# Side-chain changes in a minibinder for a GAF domain-containing protein

The target was a GAF domain-containing protein: MQKSFELHIKKVESLLRGDKKSALNSLVEYLRSNFRAYSWVGVYLLEGDTLVLNAWSGKKATEHTKIPIGMGLCGLAARTKQTVVVGDVSKDPRYLSCFPETKSEIVVPIIDSNGKVLGEIDIDSEELNAFDQSDKRFLEKVAEKLASFLSS

The starting binder was: GVEIKFSLEVFEFIESEAIRNYGDKLKSEMETDTVADLFFSLIYYLVTGDKSFINPKKFKAVEEILGKSEKELYEAARRLKKRVEEWLERQQ

Here is the predicted structure of the unmutated complex.
């Protein structure tokens, strides 16, 4: 478990270099491909007060490519600077209905060393309770590496 | 009027107004978030014409939380929009 975490993080580090658009595309594809429960993976970057979808991997595109900071679970994570884990979106009215198949969601804010929100990682799953504490810790480390990359 | 930019500051003002007006009915952070999000979404719609963020499930939840009809929620949103405009004008 810890070895798998370390290997995934090392791979993520190797993907986060060069052209930022290409790196983000590689990251979302890697996460989608290597974690069965991660049914849709996206990275939104904050442009002014709007979260703008910059890269994604999944079965289909979302209609929510620009999300004002006050809205949905993505807005909540950005405003609170806290990871949001929802085990059952049918019981959480804060969820924007991006996909009818989604049963759970995790949103991890990307925060630089000064505490500035740069964006977030948004992952939808077609499984209930897909994201446990190990997913949270892993994705928070990914977000940390992503923040360093975006700030360079 | 004044142009409303849908910033974090505007969201925080809307949230604080929701707590002031309905705090006795808000029993959790989830309910507070839900109510603030809906009012932000309704005002966004009233200003921009874009209703894509008005989720029917969220609307129904807020009707139940606040004990208000859809018509009453829109009336409250229009009043809150005016308070947001007044607040922004005072900051100039």
């Amino acid at each position: 478990m810890q070895k798998s975490f370390e290997l995934h993080i090392k791979k993520v580090e190797s993907l986060l270099r060069g052209d930022k658009k290409s790196a983000l595309n590689s990251l979302v594809e890697y996460l989608r491909s290597n974690f069965r429960a991660y049914s849709w993976v996206g990275v939104y970057l904050l442009e002014g007060d709007t979260l703008v979808l910059n890269a994604w991997s999944g079965k289909k595109a979302t209609e929510h490519t620009k999300i004002p900071i006050g809205m949905g679970l993505c807005g909540l994570a950005a405003r609170t600077k806290q990871t949001v884990v929802v085990g059952d979106v049918s019981k959480d009215p804060r969820y924007l209905s991006c996909f009818p198949e989604t049963k759970s969601e995790i949103v991890v804010p990307i925060i630089d060393s000064n505490g500035k929100v740069l964006g977030e990682i948004d992952i939808d799953s077609e499984e209930l309770n897909a994201f446990d504490q190990s997913d949270k810790r892993f994705l928070e480390k990914v977000a940390e590496k992503l923040a360093s990359f975006l700030s360079s | 009027g004044v142009e409303i930019k849908f910033s974090l500051e505007v969201f925080e003002f809307i949230e604080s107004e929701a707590i002031r007006n309905y705090g006795d009915k808000l029993k959790s952070e989830m309910e507070t978030d839900t109510v603030a999000d809906l009012f932000f979404s309704l005002i966004y719609y009233l200003v921009t014409g874009d209703k894509s963020f008005i989720n029917p499930k969220k609307f129904k939840a807020v009707e139940e939380i606040l004990g208000k009809s859809e018509k009453e929620l829109y009336e409250a949103a229009r009043r809150l929009k005016k308070r947001v405009e007044e607040w922004l004008e005072r900051q100039q």

All structures and binding effects described here were inferred by computation, and none was measured.

## Helix 3 and the middle of helix 2

The first variant made the change K57->R in the binder's helix 3, where the lysine only grazed target V89 and S90. According to the prediction, this made the binder better at holding the target. R57 formed a hydrogen bond to the backbone of target V89, perhaps helped by arginine's longer reach. The change was carried forward.

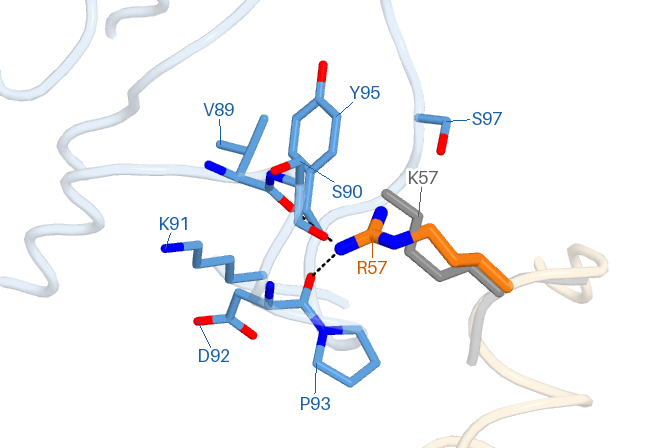
K57->R near target V89, S90 and P93, with the old side chain in gray, the new one in orange and target residues in blue. Dashes in these pictures mark polar contacts in a single prediction; the description keeps to bonds found in a majority of the models.

D37->K reversed the charge of a helix 2 aspartate that lay against target M71 and hydrogen-bonded to the backbone of G72. Honestly, the modelled mutant looked like a big step backward. It could not be placed reliably on the target, so there were no new contacts to interpret. A positive charge may be unwelcome so near target R94.

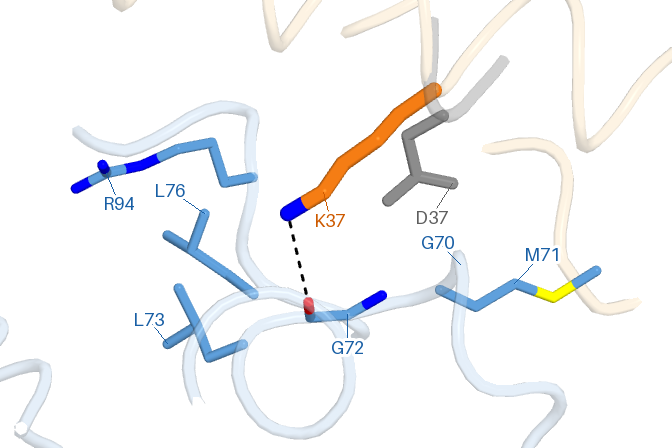
D37->K with target M71, G72 and R94.

T34->Q and D37->Y came together in helix 2, where T34 touched target P93 and D37 held M71 and G72. Under this pair, predicted binding was far worse. Q34 still touched P93, while Y37 hydrogen-bonded to target R79 and leaned on R94. The bulky ring may not have fitted beside G72, though the effects of the two changes could not be separated.

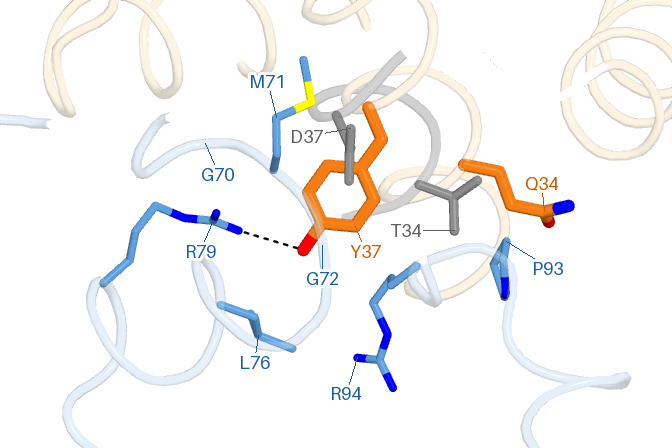
T34->Q and D37->Y with target G72, R79, P93 and R94.

F11->V shrank a helix 1 residue resting on target G70 and R79, while D37->E lengthened the acid beside M71 and G72. With both made, binding was expected to be much poorer. Each new side chain kept its predecessor's partners, but binder L8 lost its backbone hydrogen bond to target D49. The missing ring, the repositioned charge or both could have been responsible.

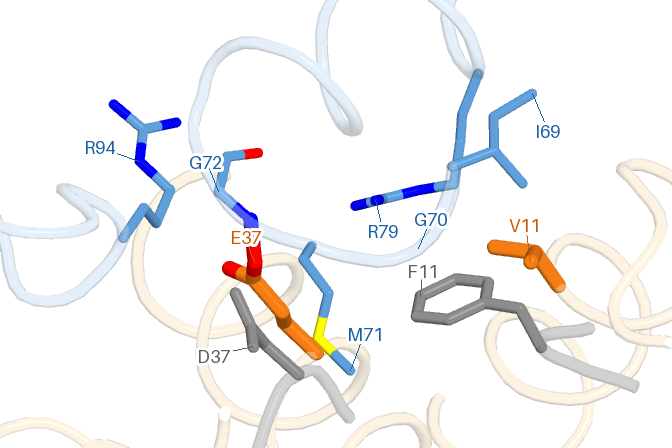
F11->V and D37->E with target G70, M71, G72 and R79.

## Around target M71 and R94

S41->E replaced a helix 2 serine that barely reached target M71. The computed verdict on binding was strongly unfavorable. E41 pressed against M71, while binder D37 lost that contact and formed a salt bridge with target R79. A larger, charged side chain probably suited the greasy methionine poorly and disturbed its neighbors.

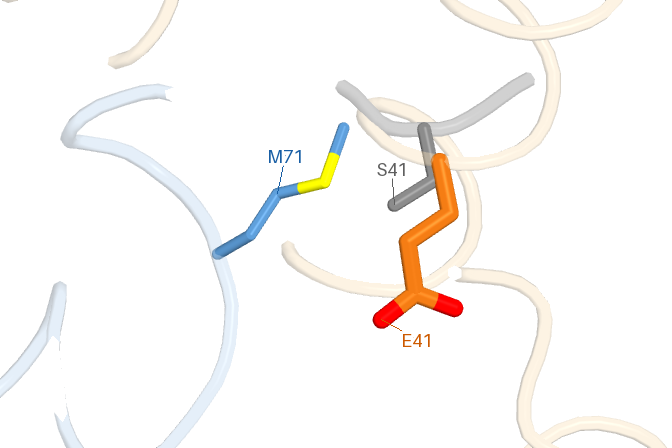
S41->E beside target M71.

D33->A in helix 2 was paired with K58->E in helix 3. D33 had a salt bridge with target R94, and K58 only brushed P93 and L96. When the pair was tried, binding dropped sharply, per the model. A33 hardly met R94, and E58 made little contact with P93 or R94. Losing the salt bridge was a plausible cause, but the charge reversal at binder position 58 could have contributed.

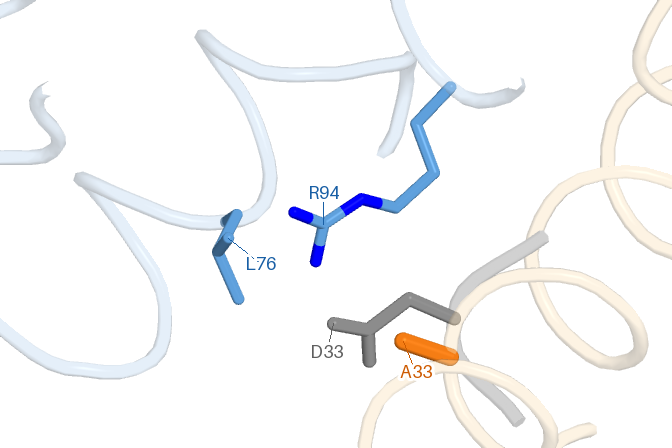
D33->A with target L76 and R94.

F53->Q altered a binder loop whose ring nestled among target H64, I67, P68, M71 and L96. According to the prediction, it left the binder worse at holding the target. Q53 kept M71 and hydrogen-bonded to the backbone of target K66, which apparently did not repay the loss of broad, mostly hydrophobic packing.

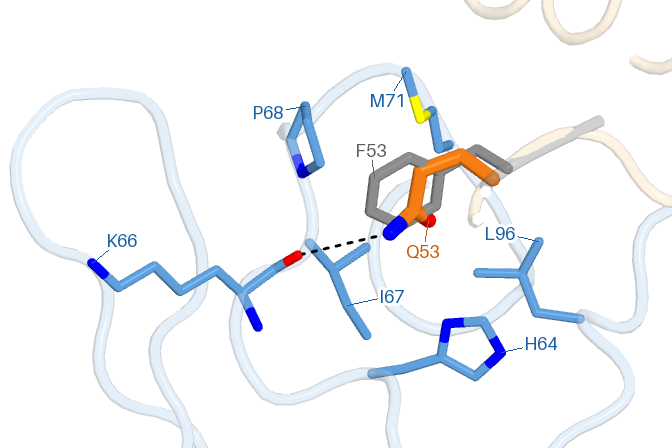
F53->Q with target H64, K66, I67, P68, M71 and L96.

## Facing target G70 and G72

The best design so far still carried only K57->R. On it, D37->Q put a neutral amide in place of the acid touching target M71 and bonded to G72. This mutant honestly looked like an improvement in the model. Q37 kept both interactions and also settled against G72, while binder D33 switched its salt bridge from target R94 to R79. Glutamine may suit this backbone because it can hydrogen-bond without burying a charge. The change was kept.

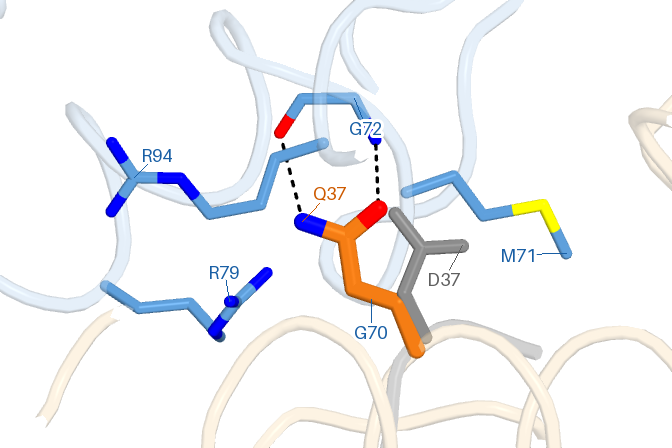
D37->Q with target M71, G72, R79 and R94.

F11->Q swapped the helix 1 ring lying on target G70 and R79 for a polar side chain. Under this change, computed binding was worse. Q11 reached the same residues, but binder S7 came away from target D49. A flexible amide probably covers a glycine and an arginine's flank less well than a broad, flat ring.

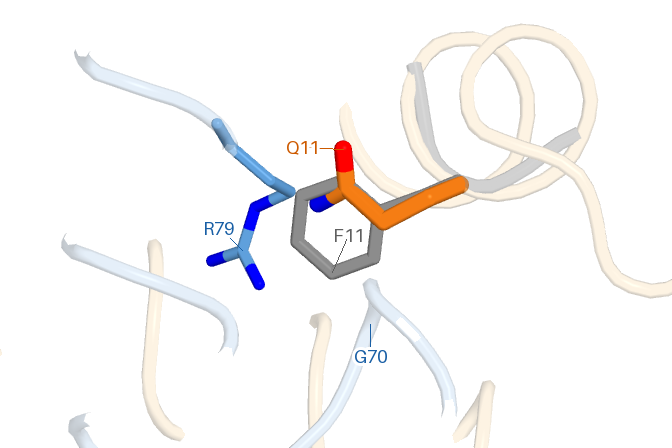
F11->Q with target G70 and R79.

Q37->E restored a negative charge to the binder residue that sat against target M71 and G72. With that change made, the model expected far poorer binding. E37 retained M71 and the hydrogen bond to G72, but lost its close fit against that glycine. Glutamate and glutamine are nearly the same shape, so the likely problem was the cost of pulling a charged group out of water.

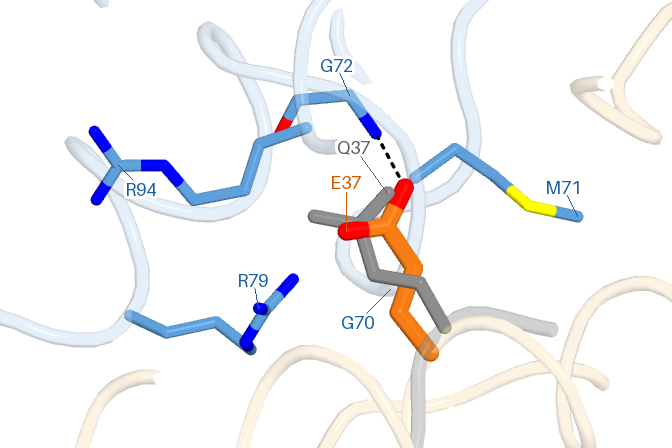
Q37->E with target G70, M71 and G72.

## The rim beside target P93

M30->E placed an acid on helix 2, where the methionine had rested on target R94. Here the predicted verdict was neutral, and M30 stayed. E30 touched R94 without forming a salt bridge, suggesting that a nearby opposite charge is not enough to help.

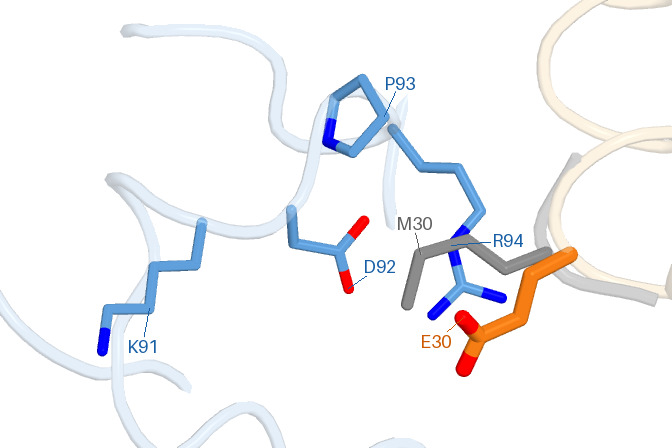
M30->E with target D92, P93 and R94.

N55->T changed a binder loop residue that skimmed target Y95 and S97, and K58->L replaced a helix 3 lysine then lying against R94. With the two tried together, binding rose, per the model. T55 only lightly touched target P93, Y95 and L96, and L58 grazed P93. Elsewhere, binder D33 regained its salt bridge with target R94, Q37 reached G70, and M30 moved from R94 to D92. The benefit may have been indirect, and neither change could be credited alone. Both joined the best design so far.

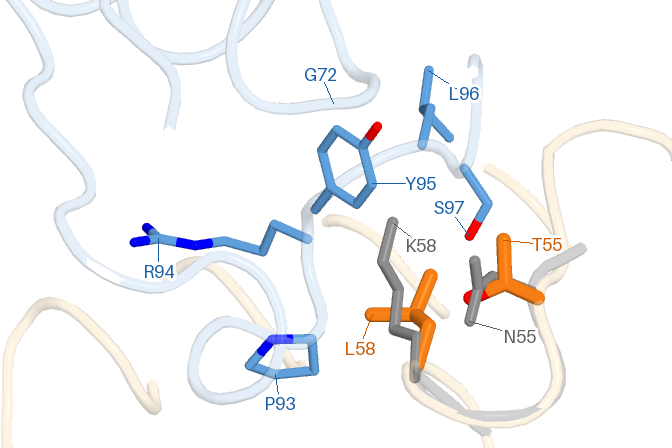
N55->T and K58->L with target P93, R94, Y95, L96 and S97.

## The aromatic contacts and their flanks

F11->L kept helix 1 hydrophobic where it met target G70 and R79, but removed the ring. According to the prediction, the binder became much worse at holding the target. L11 touched both residues, yet binder S7 and L8 lost their hold on target D49. Together with the valine and glutamine variants, this suggested that phenylalanine's shape helped seat this end of the helix.

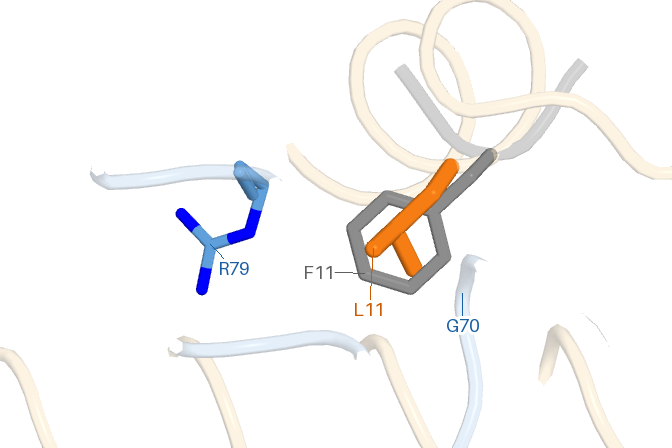
F11->L with target G70 and R79.

R57->K returned lysine to helix 3, where the arginine by then lay against target S90 and P93 and hydrogen-bonded to the S90 backbone. Honestly, the prediction looked like a wash, and R57 was retained. K57 made the same hydrogen bond without the packing. Lysine had made no such bond in the starting design, so arginine's earlier advantage may have depended on the surrounding sequence.

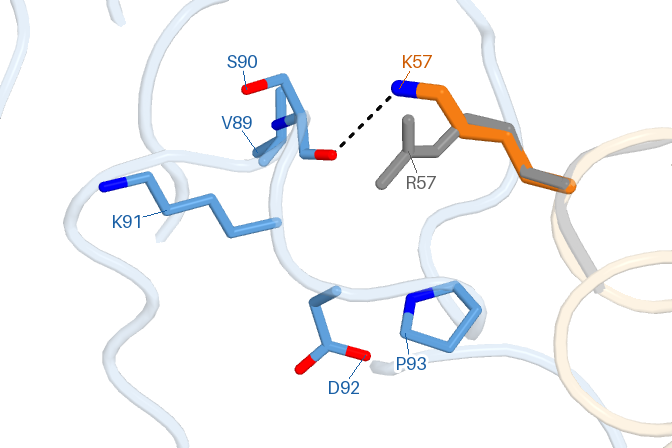
R57->K with target V89, S90 and P93.

F40->I replaced the helix 2 ring covering target G70 and M71 with a branched side chain. Under this change, modelled binding was far worse. I40 kept both partners, but the surroundings rearranged: binder F11 slid from target R79 toward P68 and I69, and binder E15 replaced D33 in the salt bridge with R79. The ring may have been holding its neighbors in position.

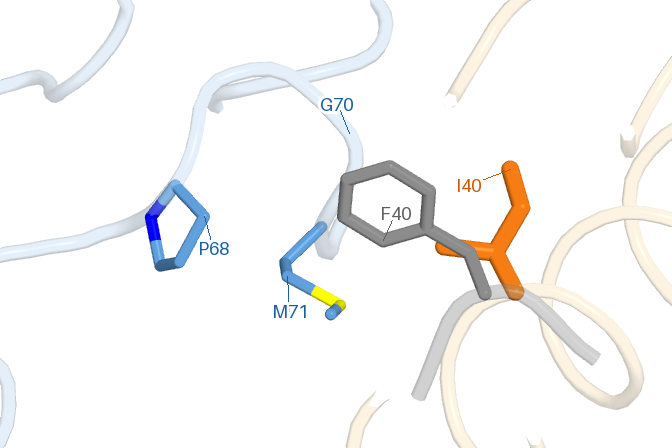
F40->I with target P68, G70 and M71.

D33->W and F40->Y were combined in helix 2, where D33 bridged target R79 and R94 and F40 covered G70 and M71. If both were made, the model indicated, binding was likely to be poorer. W33 lay against target L76 and T80, and Y40 added contact with P68 and a hydrogen bond to the G70 backbone. The lost salt bridges may have outweighed these gains, though binder Q37 also loosened against G70 and G72, and neither change was tested alone.

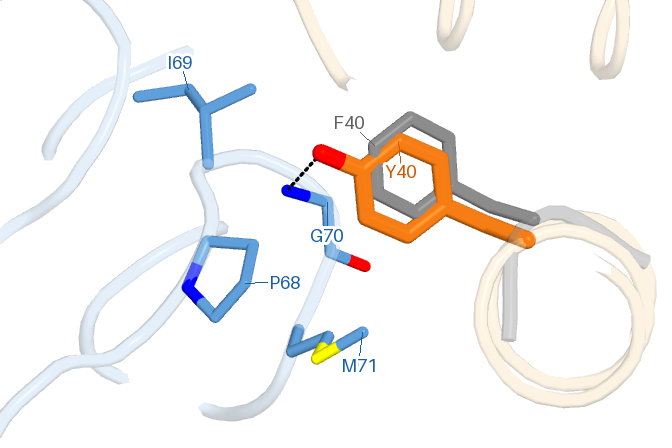
F40->Y with target P68, G70 and M71.

## The whole interface

The best design overall carried D37->Q, N55->T, K57->R and K58->L. It was predicted to bind far better than the start, with a confidently modelled interface.

Its sequence was: GVEIKFSLEVFEFIESEAIRNYGDKLKSEMETDTVAQLFFSLIYYLVTGDKSFITPRLFKAVEEILGKSEKELYEAARRLKKRVEEWLERQQ

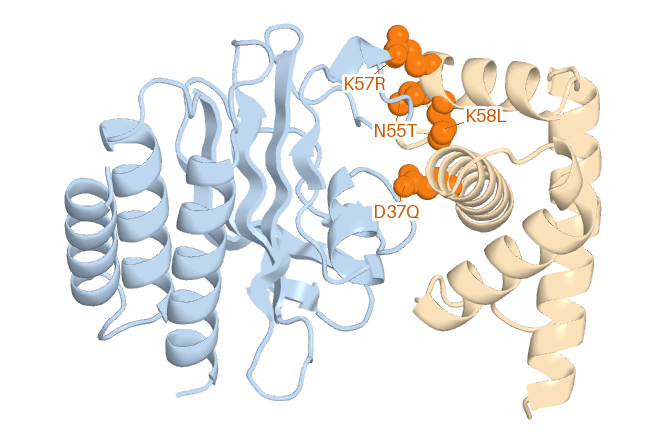
The final complex, with the target in pale blue, the binder in pale orange and side chains that differ from the start as orange spheres.

The predictions favored a binder that wrapped the target's P68 to G72 stretch in aromatic rings. Binder F11, F40 and F53 did this, along with Y44, which was never varied. At binder position 37 they favored neutral glutamine, hydrogen-bonded to the backbone of target G72. An acid at binder position 33 appeared to suit target R79 and R94, although it was only replaced alongside other changes.

The binder's rim offered more latitude. Position 30 accepted methionine or glutamate, position 57 was served by arginine or lysine able to bond to the target backbone, and T55 and L58 were favored as a pair. The predictions argued against giving up the rings at binder positions 11, 40 and 53, putting a charge or possibly a bulky ring at 37, and replacing the small serine at 41 with glutamate.